# A minibinder against an ArsR-type helix-turn-helix protein

The starting design was a helical minibinder of 92 residues that lay against its target mainly through helix 4, with helices 1 and 3 also contributing. The target was an HTH arsR-type domain-containing protein from Gemmatimonadota.

Target sequence: MPNTHLVRAIEPAALARAADIIKLLGHAERLKIVEVLENNAATVTEIQDALDLPQAIVSQHLAKMRGCDIVAARRDGNHVYYRIVEPKVHHILNCIRHCDT

Starting binder: GLLKEKLAQAKKIKKEMKIFEKSESIKESAQKILEMLLNSKSFEEFMKKNDALEEESMKKATKDEKDNFDGLFQFAENEVNKFFEEVKKENQ

A model of the two together, with the target as the first chain:
């Protein structure tokens, strides 16, 4: 089909990735966790303490975000630290903060 | 004693693990984690067994199971670490 109008199409893989990120971050507790991780890596316990959430719930959210490559884990001694590895998360948080009516 | 404290911790952990147990395979790993807690004298001994079990479980995990296995093992590691840390403090 020849182009009759200029259309900005998102690549199928990029669209699928964005959909996965949006679906995962469409959860208030997961948004709070990524806010905690925004500037510093943190352990499950540190996230639990910051958000006053049950540990199993925090671990479940982190596992989902890790399975979607939004966060990564690094072991340091007896502790595991999580950090954001998906740059789009930072952009989403900034968009939310700077959204105009 | 220590056995009594481990049994209480195992009961607590068992209850909390339910959120991860979406398949029989995950339920089996959860049960083995509880047995490993009861049979380990230190966090280091537990972690050697837990790391081996996690590796085995993740190799066999379906795509749909991977997040729940990951959550289960990270939850268990964190809870058991805290348990042995509390035991050390109480014995000082």
């Amino acid at each position: 089909m020849p182009n009759t109008h200029l259309v900005r199409a998102i690549e199928p893989a990029a669209l699928a990735r964005a959909a996965d990120i949006i679906k995962l971050l469409g959860h208030a507790e997961r948004l709070k966790i990524v806010e905690v991780l925004e500037n510093n890596a943190a352990t499950v316990t540190e996230i639990q303490d910051a958000l006053d959430l049950p540990q199993a719930i925090v671990s479940q959210h982190l596992a989902k975000m890790r399975g979607c490559d939004i966060v990564a884990a690094r072991r340091d001694g007896n502790h595991v630290y999580y950090r954001i590895v998906e740059p789009k998360v930072h952009h989403i948080l900034n968009c939310i903060r700077h959204c105009d009516t | 004693g220590l056995l009594k404290e481990k049994l209480a911790q195992a009961k607590k952990i068992k209850k909390e693990m339910k959120i991860f147990e979406k398949s029989e395979s995950i339920k089996e790993s959860a049960q083995k984690i509880l047995e490993m807690l009861l049979n380990s004298k230190s966090f280091e001994e537990f972690m050697k067994k837990n790391d081996a079990l996690e590796e085995e479980s993740m190799k066999k995990a379906t795509k749909d199971e991977k997040d729940n296995f990951d959550g289960l093992f990270q939850f268990a590691e964190n809870e058991v670490n805290k348990f042995f840390e509390e035991v050390k403090k109480e014995n000082q």

All structures and outcomes here came from comparing computed models of the complex, and none was measured.

On binder helix 1, Ile19 and Phe20 covered the target helix around Ala56 and Gln60. From helix 4, Phe75, Asn78 and Glu79 gathered around target Gln55, while Asp70 paired with target Arg66. Binder Asp51 and Glu77 formed salt bridges with target Arg75, and binder Phe43 and Asn81 met a loop carrying the target's own Asn78.

Round 1. The model suggested that changing binder serine 42 to asparagine left affinity about where it was. Neither side chain made steady contact with the target from this loop position. Binder Phe20 and Asp67 slipped off target Ser59 and Ala63, respectively, at no evident cost. The starting design remained the template, the best design so far.

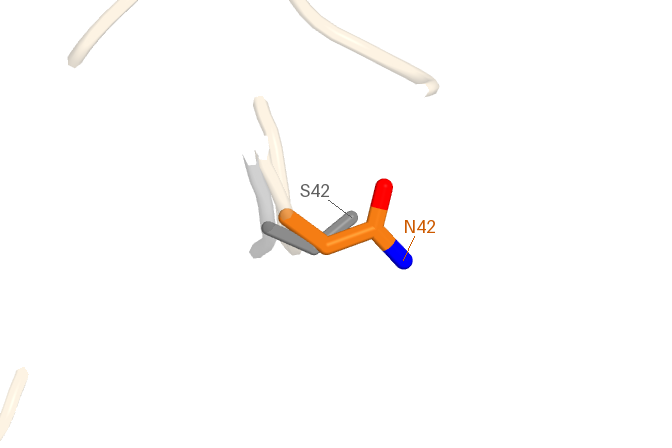
Serine 42 to asparagine, with the old side chain gray and the new one orange; target residues, blue in the close-ups, are too distant to appear here. Each close-up shows one of several predicted models, with close polar atoms joined by dashes; the description keeps to bonds found in a majority of the models.

Round 2. With binder glutamate 79 changed to leucine, the complex was predicted to be much less stable. The glutamate, on helix 4, had lain against target Gln55 and hydrogen-bonded to it. The variant could not be placed reliably and was dropped. A branched, greasy side chain may have fitted poorly beside that polar amide.

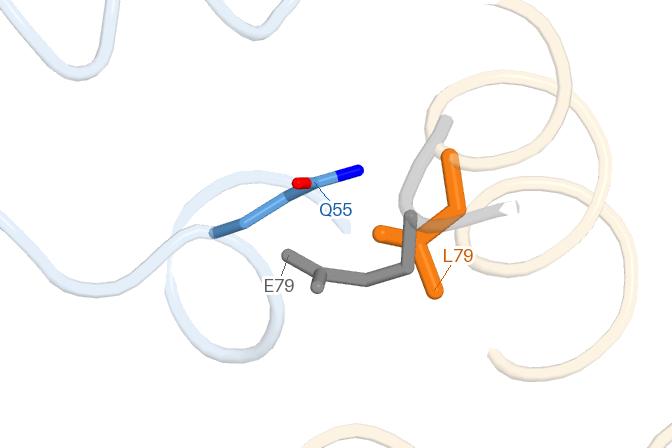
Glutamate 79 to leucine, beside target Gln55.

Round 3. Once binder aspartate 67 became tyrosine, predicted binding was reduced. The aspartate had rested on target Ala63 from helix 4, and the variant found no convincing position on the target. That contact had seemed dispensable in round 1, so the ring's bulk was a likelier problem than its loss. The template stood.

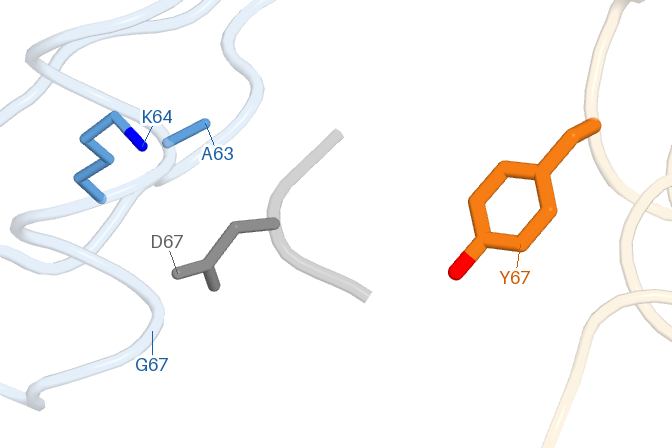
Aspartate 67 to tyrosine, overlaid on the template's pose near target Ala63, Lys64 and Gly67.

Round 4. Against the template, a binder combining glutamate 44 to arginine with phenylalanine 75 to tryptophan lost heavily on predicted affinity. Binder Glu44, on helix 3, had no steady partner across the interface, whereas Phe75 had packed against target Gln55 and Ala56. No trustworthy complex emerged. The larger ring was the natural suspect, but the charge reversal could not be excluded.

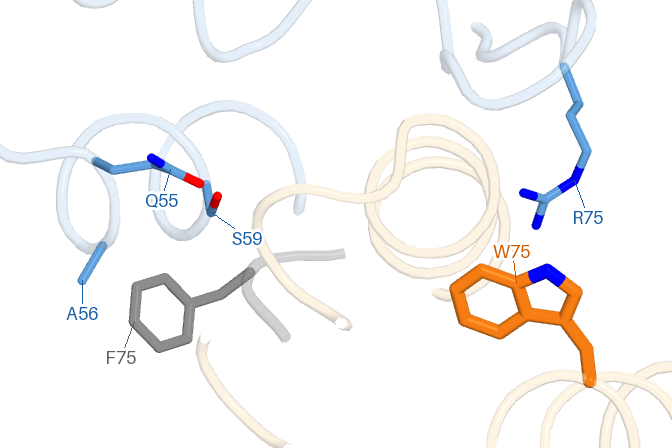
Phenylalanine 75 to tryptophan, overlaid on the template's pose with target Gln55, Ala56, Ser59 and Arg75.

Round 5. Phenylalanine 75 to tryptophan, now paired in the binder with asparagine 81 to aspartate, appeared highly detrimental to modelled binding. Placement was again uncertain. Binder Asn81 had hydrogen-bonded to the backbone of target Asn78, and aspartate lacks the amide's donor group. Tryptophan was common to both discarded pairs, which strengthened the suspicion of crowding without isolating it.

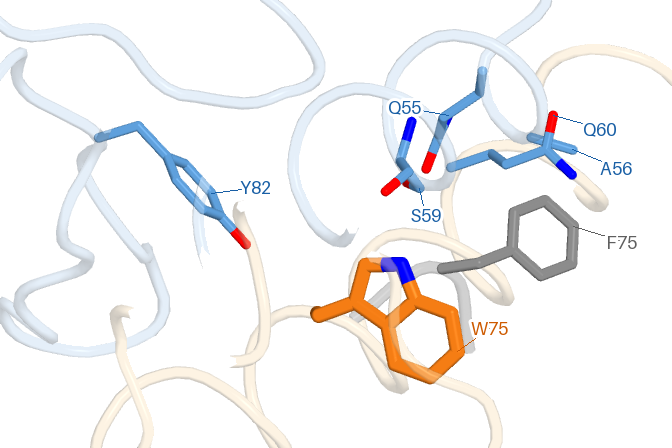
Phenylalanine 75 to tryptophan, superposed on the template's pose near target Gln55, Ala56, Ser59, Gln60 and Tyr82.

Round 6. The model suggested that binder glutamate 79 to alanine raised affinity greatly. The glutamate's hydrogen bond to target Gln55 went, and alanine only grazed that residue. Binder Asn78 gained packing against target Val44, while the contacts shed in round 1 were lost here too. Taken with the leucine result, this implied that a small side chain let helix 4 seat better. The variant became the template.

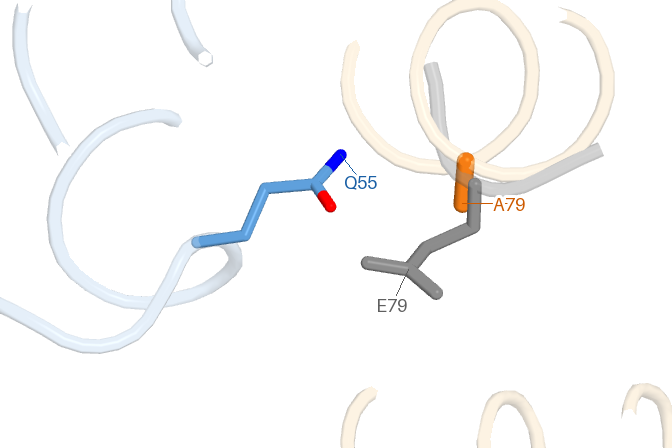
Glutamate 79 to alanine, beside target Gln55.

Round 7. With binder lysine 82 changed to glutamate, the complex was expected to be more stable. The lysine, on helix 4, had merely brushed target Thr45 and Gln48. Glutamate packed against target Thr45 and hydrogen-bonded to both it and Gln55, plausibly because a carboxylate accepts bonds well from hydroxyl and amide groups. The substitution was carried forward.

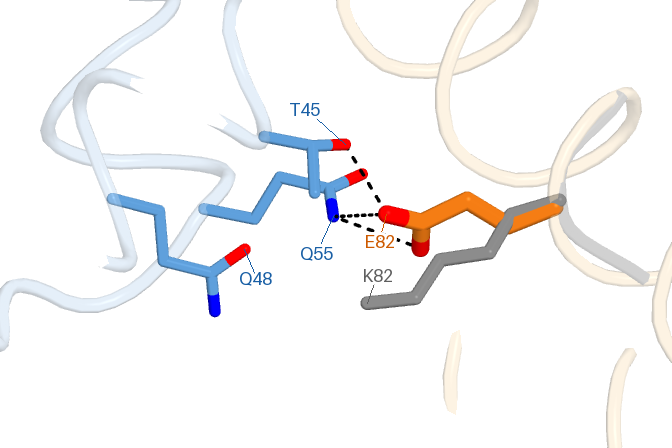
Lysine 82 to glutamate, with target Thr45, Gln48 and Gln55.

Round 8. When binder phenylalanine 20 became threonine, computed binding was sharply reduced. The ring had lain across target Ala56 and Gln60, and without it the binder had no well-defined docking position. A short, polar threonine probably could not cover the same stretch of helix. Phenylalanine stayed.

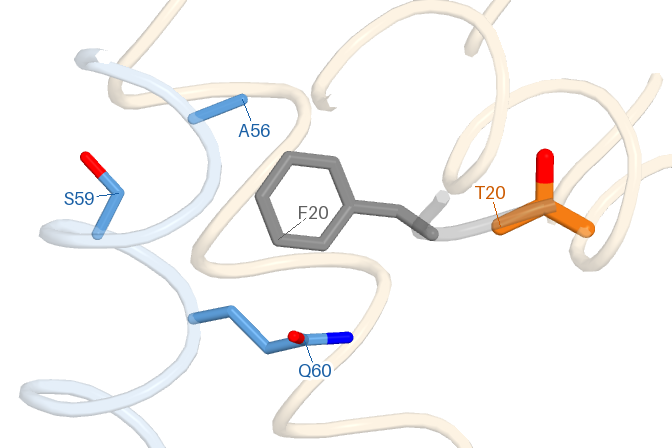
Phenylalanine 20 to threonine, overlaid on the template's pose with target Ala56, Ser59 and Gln60.

Round 9. A binder carrying phenylalanine 43 to tryptophan and phenylalanine 75 to proline fell far behind the template on predicted affinity. Binder Phe43 had leaned on target Asn78, and Phe75 on target Gln55 and Ala56. The variant could not be docked with confidence. Proline would remove a ring and probably distort helix 4, though its share of the loss was not separable.

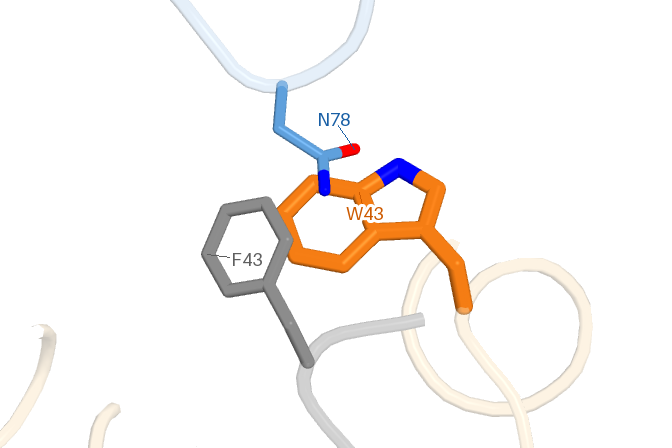
Phenylalanine 43 to tryptophan, overlaid on the template's pose beside target Asn78.

Round 10. Binder glutamate 85 to serine appeared very damaging to predicted binding. In the template, this helix 4 glutamate hydrogen-bonded to target His79. Serine made no lasting contact, and binder Glu82 also lost its packing on target Thr45, so this end of the interface may have loosened more generally. The substitution was discarded.

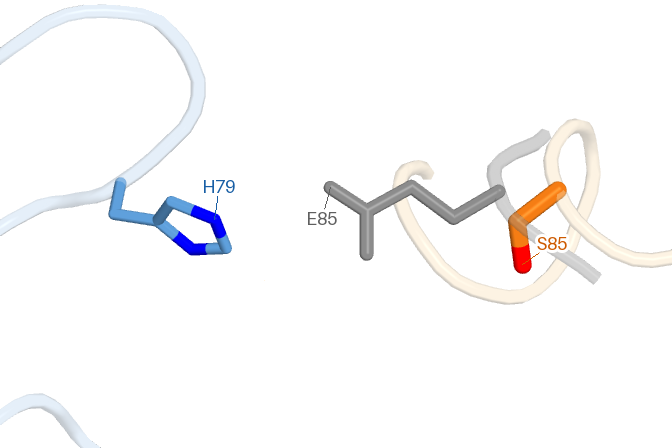
Glutamate 85 to serine, with target His79.

Round 11. The model suggested that binder isoleucine 19 to alanine, together with glutamate 77 to arginine, left affinity much lower. Alanine gave up the isoleucine's packing on target Ala56, Ile57 and Gln60, making only a backbone hydrogen bond to the last. The arginine lay against target Arg75, putting like charges where a salt bridge had been. Either change could have hurt, and neither was kept.

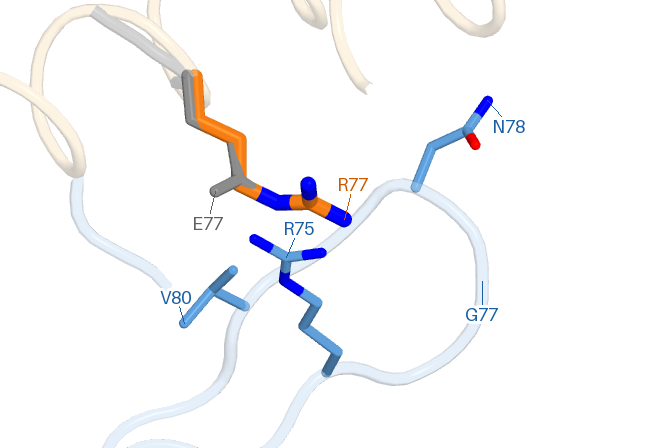
Glutamate 77 to arginine, with target Arg75, Gly77, Asn78 and Val80.

Round 12. With binder glutamate 16 changed to arginine and phenylalanine 20 to leucine, the complex was predicted to be far less stable. Both original helix 1 residues had packed against target Ala56, and the glutamate had also hydrogen-bonded to its backbone. Arginine cannot act as the same acceptor, and leucine offers less surface than a ring. With no reliable pose these remained conjectures, and the template stood.

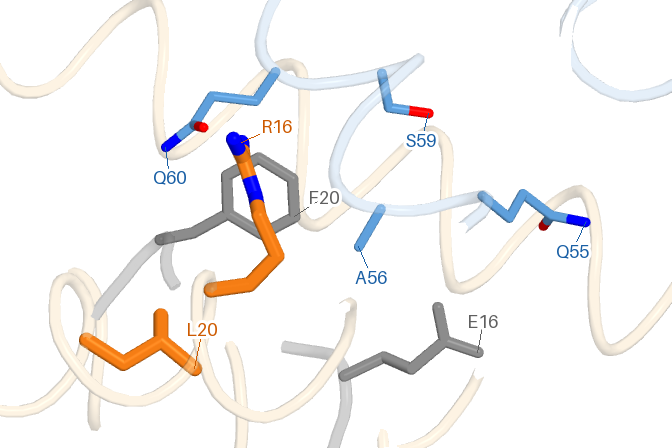
Glutamate 16 to arginine and phenylalanine 20 to leucine, overlaid on the template's pose near target Gln55, Ala56, Ser59 and Gln60.

Round 13. With methionine 47 to glutamine and glutamate 77 to histidine applied to the binder, predicted binding was enhanced. Histidine traded the salt bridge with target Arg75 for a hydrogen bond to the backbone of target Asn78 and packing on target Val80, a combination that suits a polar ring. On helix 3, glutamine skimmed target Arg75 as methionine had, and also Gly77 and Asn78. Binder Asp70 lost its packing on target Arg66 but kept the salt bridge. Neither substitution was tested alone, and both entered the template.

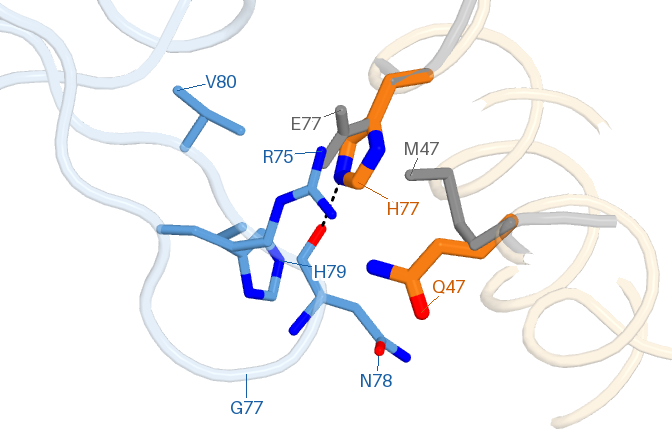
Glutamate 77 to histidine and methionine 47 to glutamine, with target Arg75, Gly77, Asn78, His79 and Val80.

Round 14. Against the new template, a binder with phenylalanine 20 to tyrosine and phenylalanine 75 to leucine lost badly on computed affinity. Tyrosine hydrogen-bonded to the backbone of target Ala56 and Gln60 but no longer packed on Ala56, and binder Ile19 came off target Ile57. Leucine kept the partners of Phe75, while binder Asp70 and Asn78 gained packing on target Arg66 and Gln55, respectively. Helix 1 may have sat less snugly, but the contacts did not readily explain so large a loss.

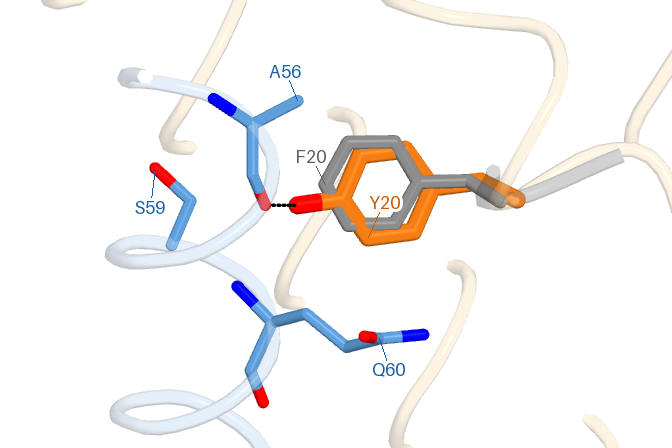
Phenylalanine 20 to tyrosine, with target Ala56, Ser59 and Gln60.

Round 15. Binder isoleucine 19 to leucine appeared inconsequential for modelled binding. Leucine covered target Ala56, Ile57 and Gln60 just as its isomer had, suggesting that this patch cared little where the side chain branched. The template kept isoleucine.

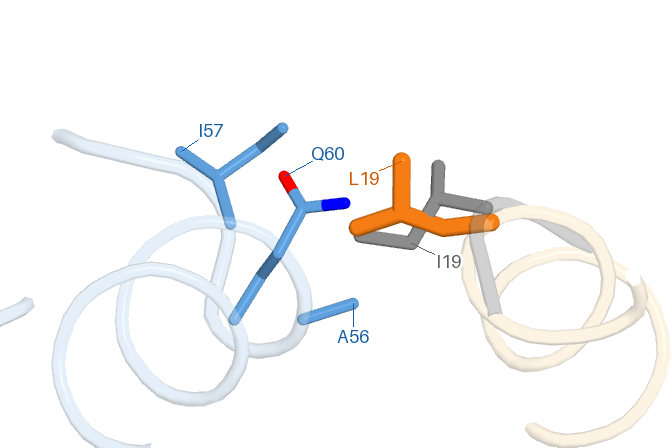
Isoleucine 19 to leucine, with target Ala56, Ile57 and Gln60.

Round 16. The model suggested that binder phenylalanine 43 to isoleucine lowered affinity. The ring had reached target Asn78 from helix 3, whereas isoleucine held no steady contact. Binder Asn81 and Glu85 also lost their hydrogen bonds to target Asn78 and His79, although Asp70 regained packing on target Arg66. The ring may have helped hold this region in register, and it was retained.

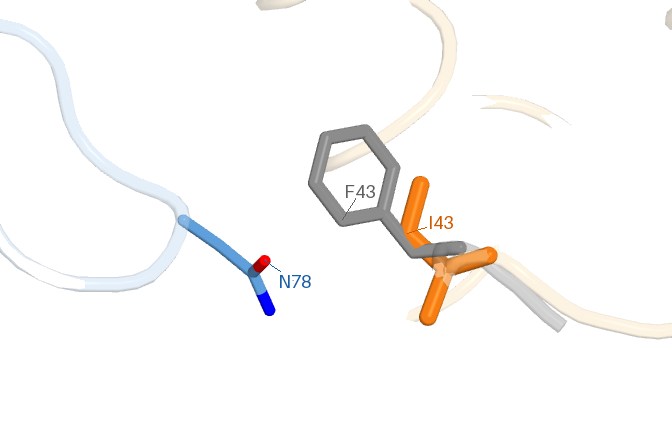
Phenylalanine 43 to isoleucine, beside target Asn78.

Round 17. With binder isoleucine 19 changed to valine and glycine 71 to phenylalanine, the complex was expected to be much less stable. The glycine, on helix 4, had lightly touched target Ser59 and Ala63, perhaps leaving no room for a ring. The variant gave no dependable pose in which to check this, and the pair was dropped.

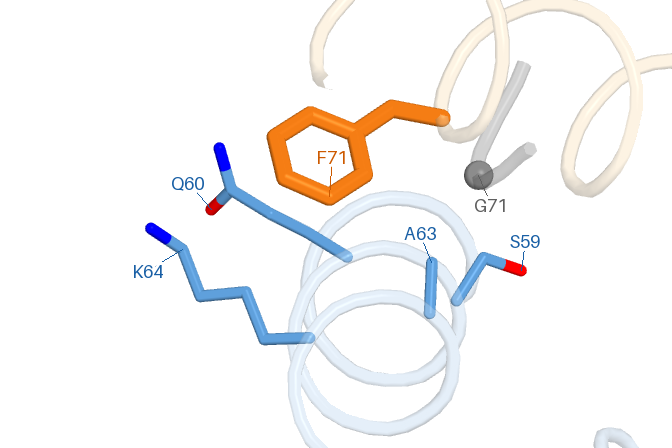
Glycine 71 to phenylalanine, overlaid on the template's pose with target Ser59, Gln60, Ala63 and Lys64.

Round 18. When binder aspartate 70 became lysine, predicted binding was greatly reduced. Aspartate had rested on target Ala63 and paired with Arg66, whereas lysine only grazed target Ala63 and Gly67. Binder Gln74 gained a hydrogen bond and packing with target Tyr82, while binder Glu82 lost packing on target Thr45. Losing the charge pair was the likeliest cause, and aspartate stayed.

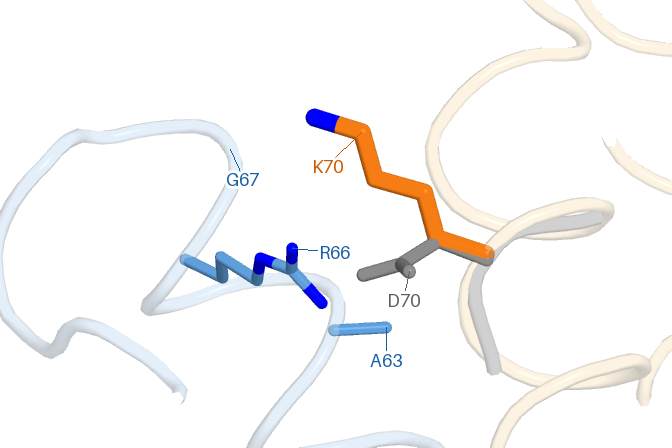
Aspartate 70 to lysine, with target Ala63, Arg66 and Gly67.

Round 19. A binder combining isoleucine 19 to valine with glutamate 85 to alanine roughly tied with the template on predicted affinity and was not adopted. Valine packed only on target Ala56, with a backbone hydrogen bond to Gln60, and alanine lost the bond to target His79. Renewed packing of binder Phe20 on target Ser59, and of Asp70 on target Arg66, may have compensated. The tie cast suspicion on the new phenylalanine in round 17, and suggested that the lost histidine bond alone did not explain round 10.

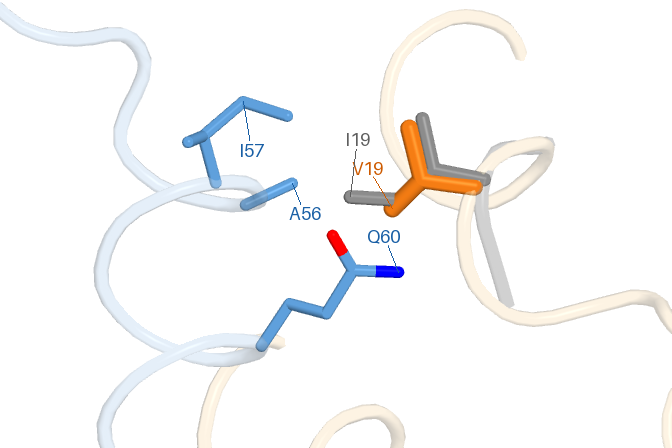
Isoleucine 19 to valine, with target Ala56, Ile57 and Gln60.

The best design overall came from round 13 and carried methionine 47 to glutamine, glutamate 77 to histidine, glutamate 79 to alanine and lysine 82 to glutamate. Its interface was modelled confidently, and its predicted binding was far better than that of the start.

Final binder: GLLKEKLAQAKKIKKEMKIFEKSESIKESAQKILEMLLNSKSFEEFQKKNDALEEESMKKATKDEKDNFDGLFQFAHNAVNEFFEEVKKENQ

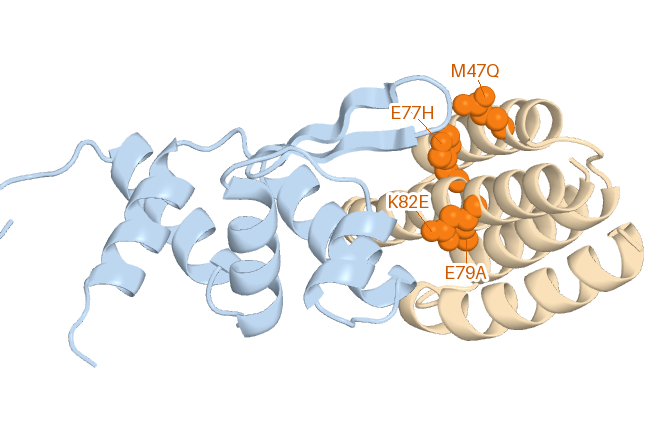
The final complex, with the target pale blue, the binder pale orange and the side chains that differ from the start as orange spheres.

Against this target, the predictions favored a binder whose helix 4 fitted closely around target Thr45 and Gln55, with a small residue at 79 and a glutamate at 82 alongside binder Asn78. They favored an acid at binder 70 facing target Arg66, and the best design also kept Asp51 opposite target Arg75. Near the target's Asn78 loop, they preferred phenylalanine at binder 43 and, as a pair, histidine at 77 with glutamine at 47.

Around target Ala56, the preferred binder had phenylalanines at 20 and 75, although 75 was only ever changed alongside another position. Binder 19 accepted isoleucine or leucine, and valine in one pairing, while the evidence for glutamate at 85 was mixed. The models argued against bulk at binder 67, 79 and probably 71, against serine at 85, and against positive charge at 70, and probably 77, where the binder faced the target's arginines.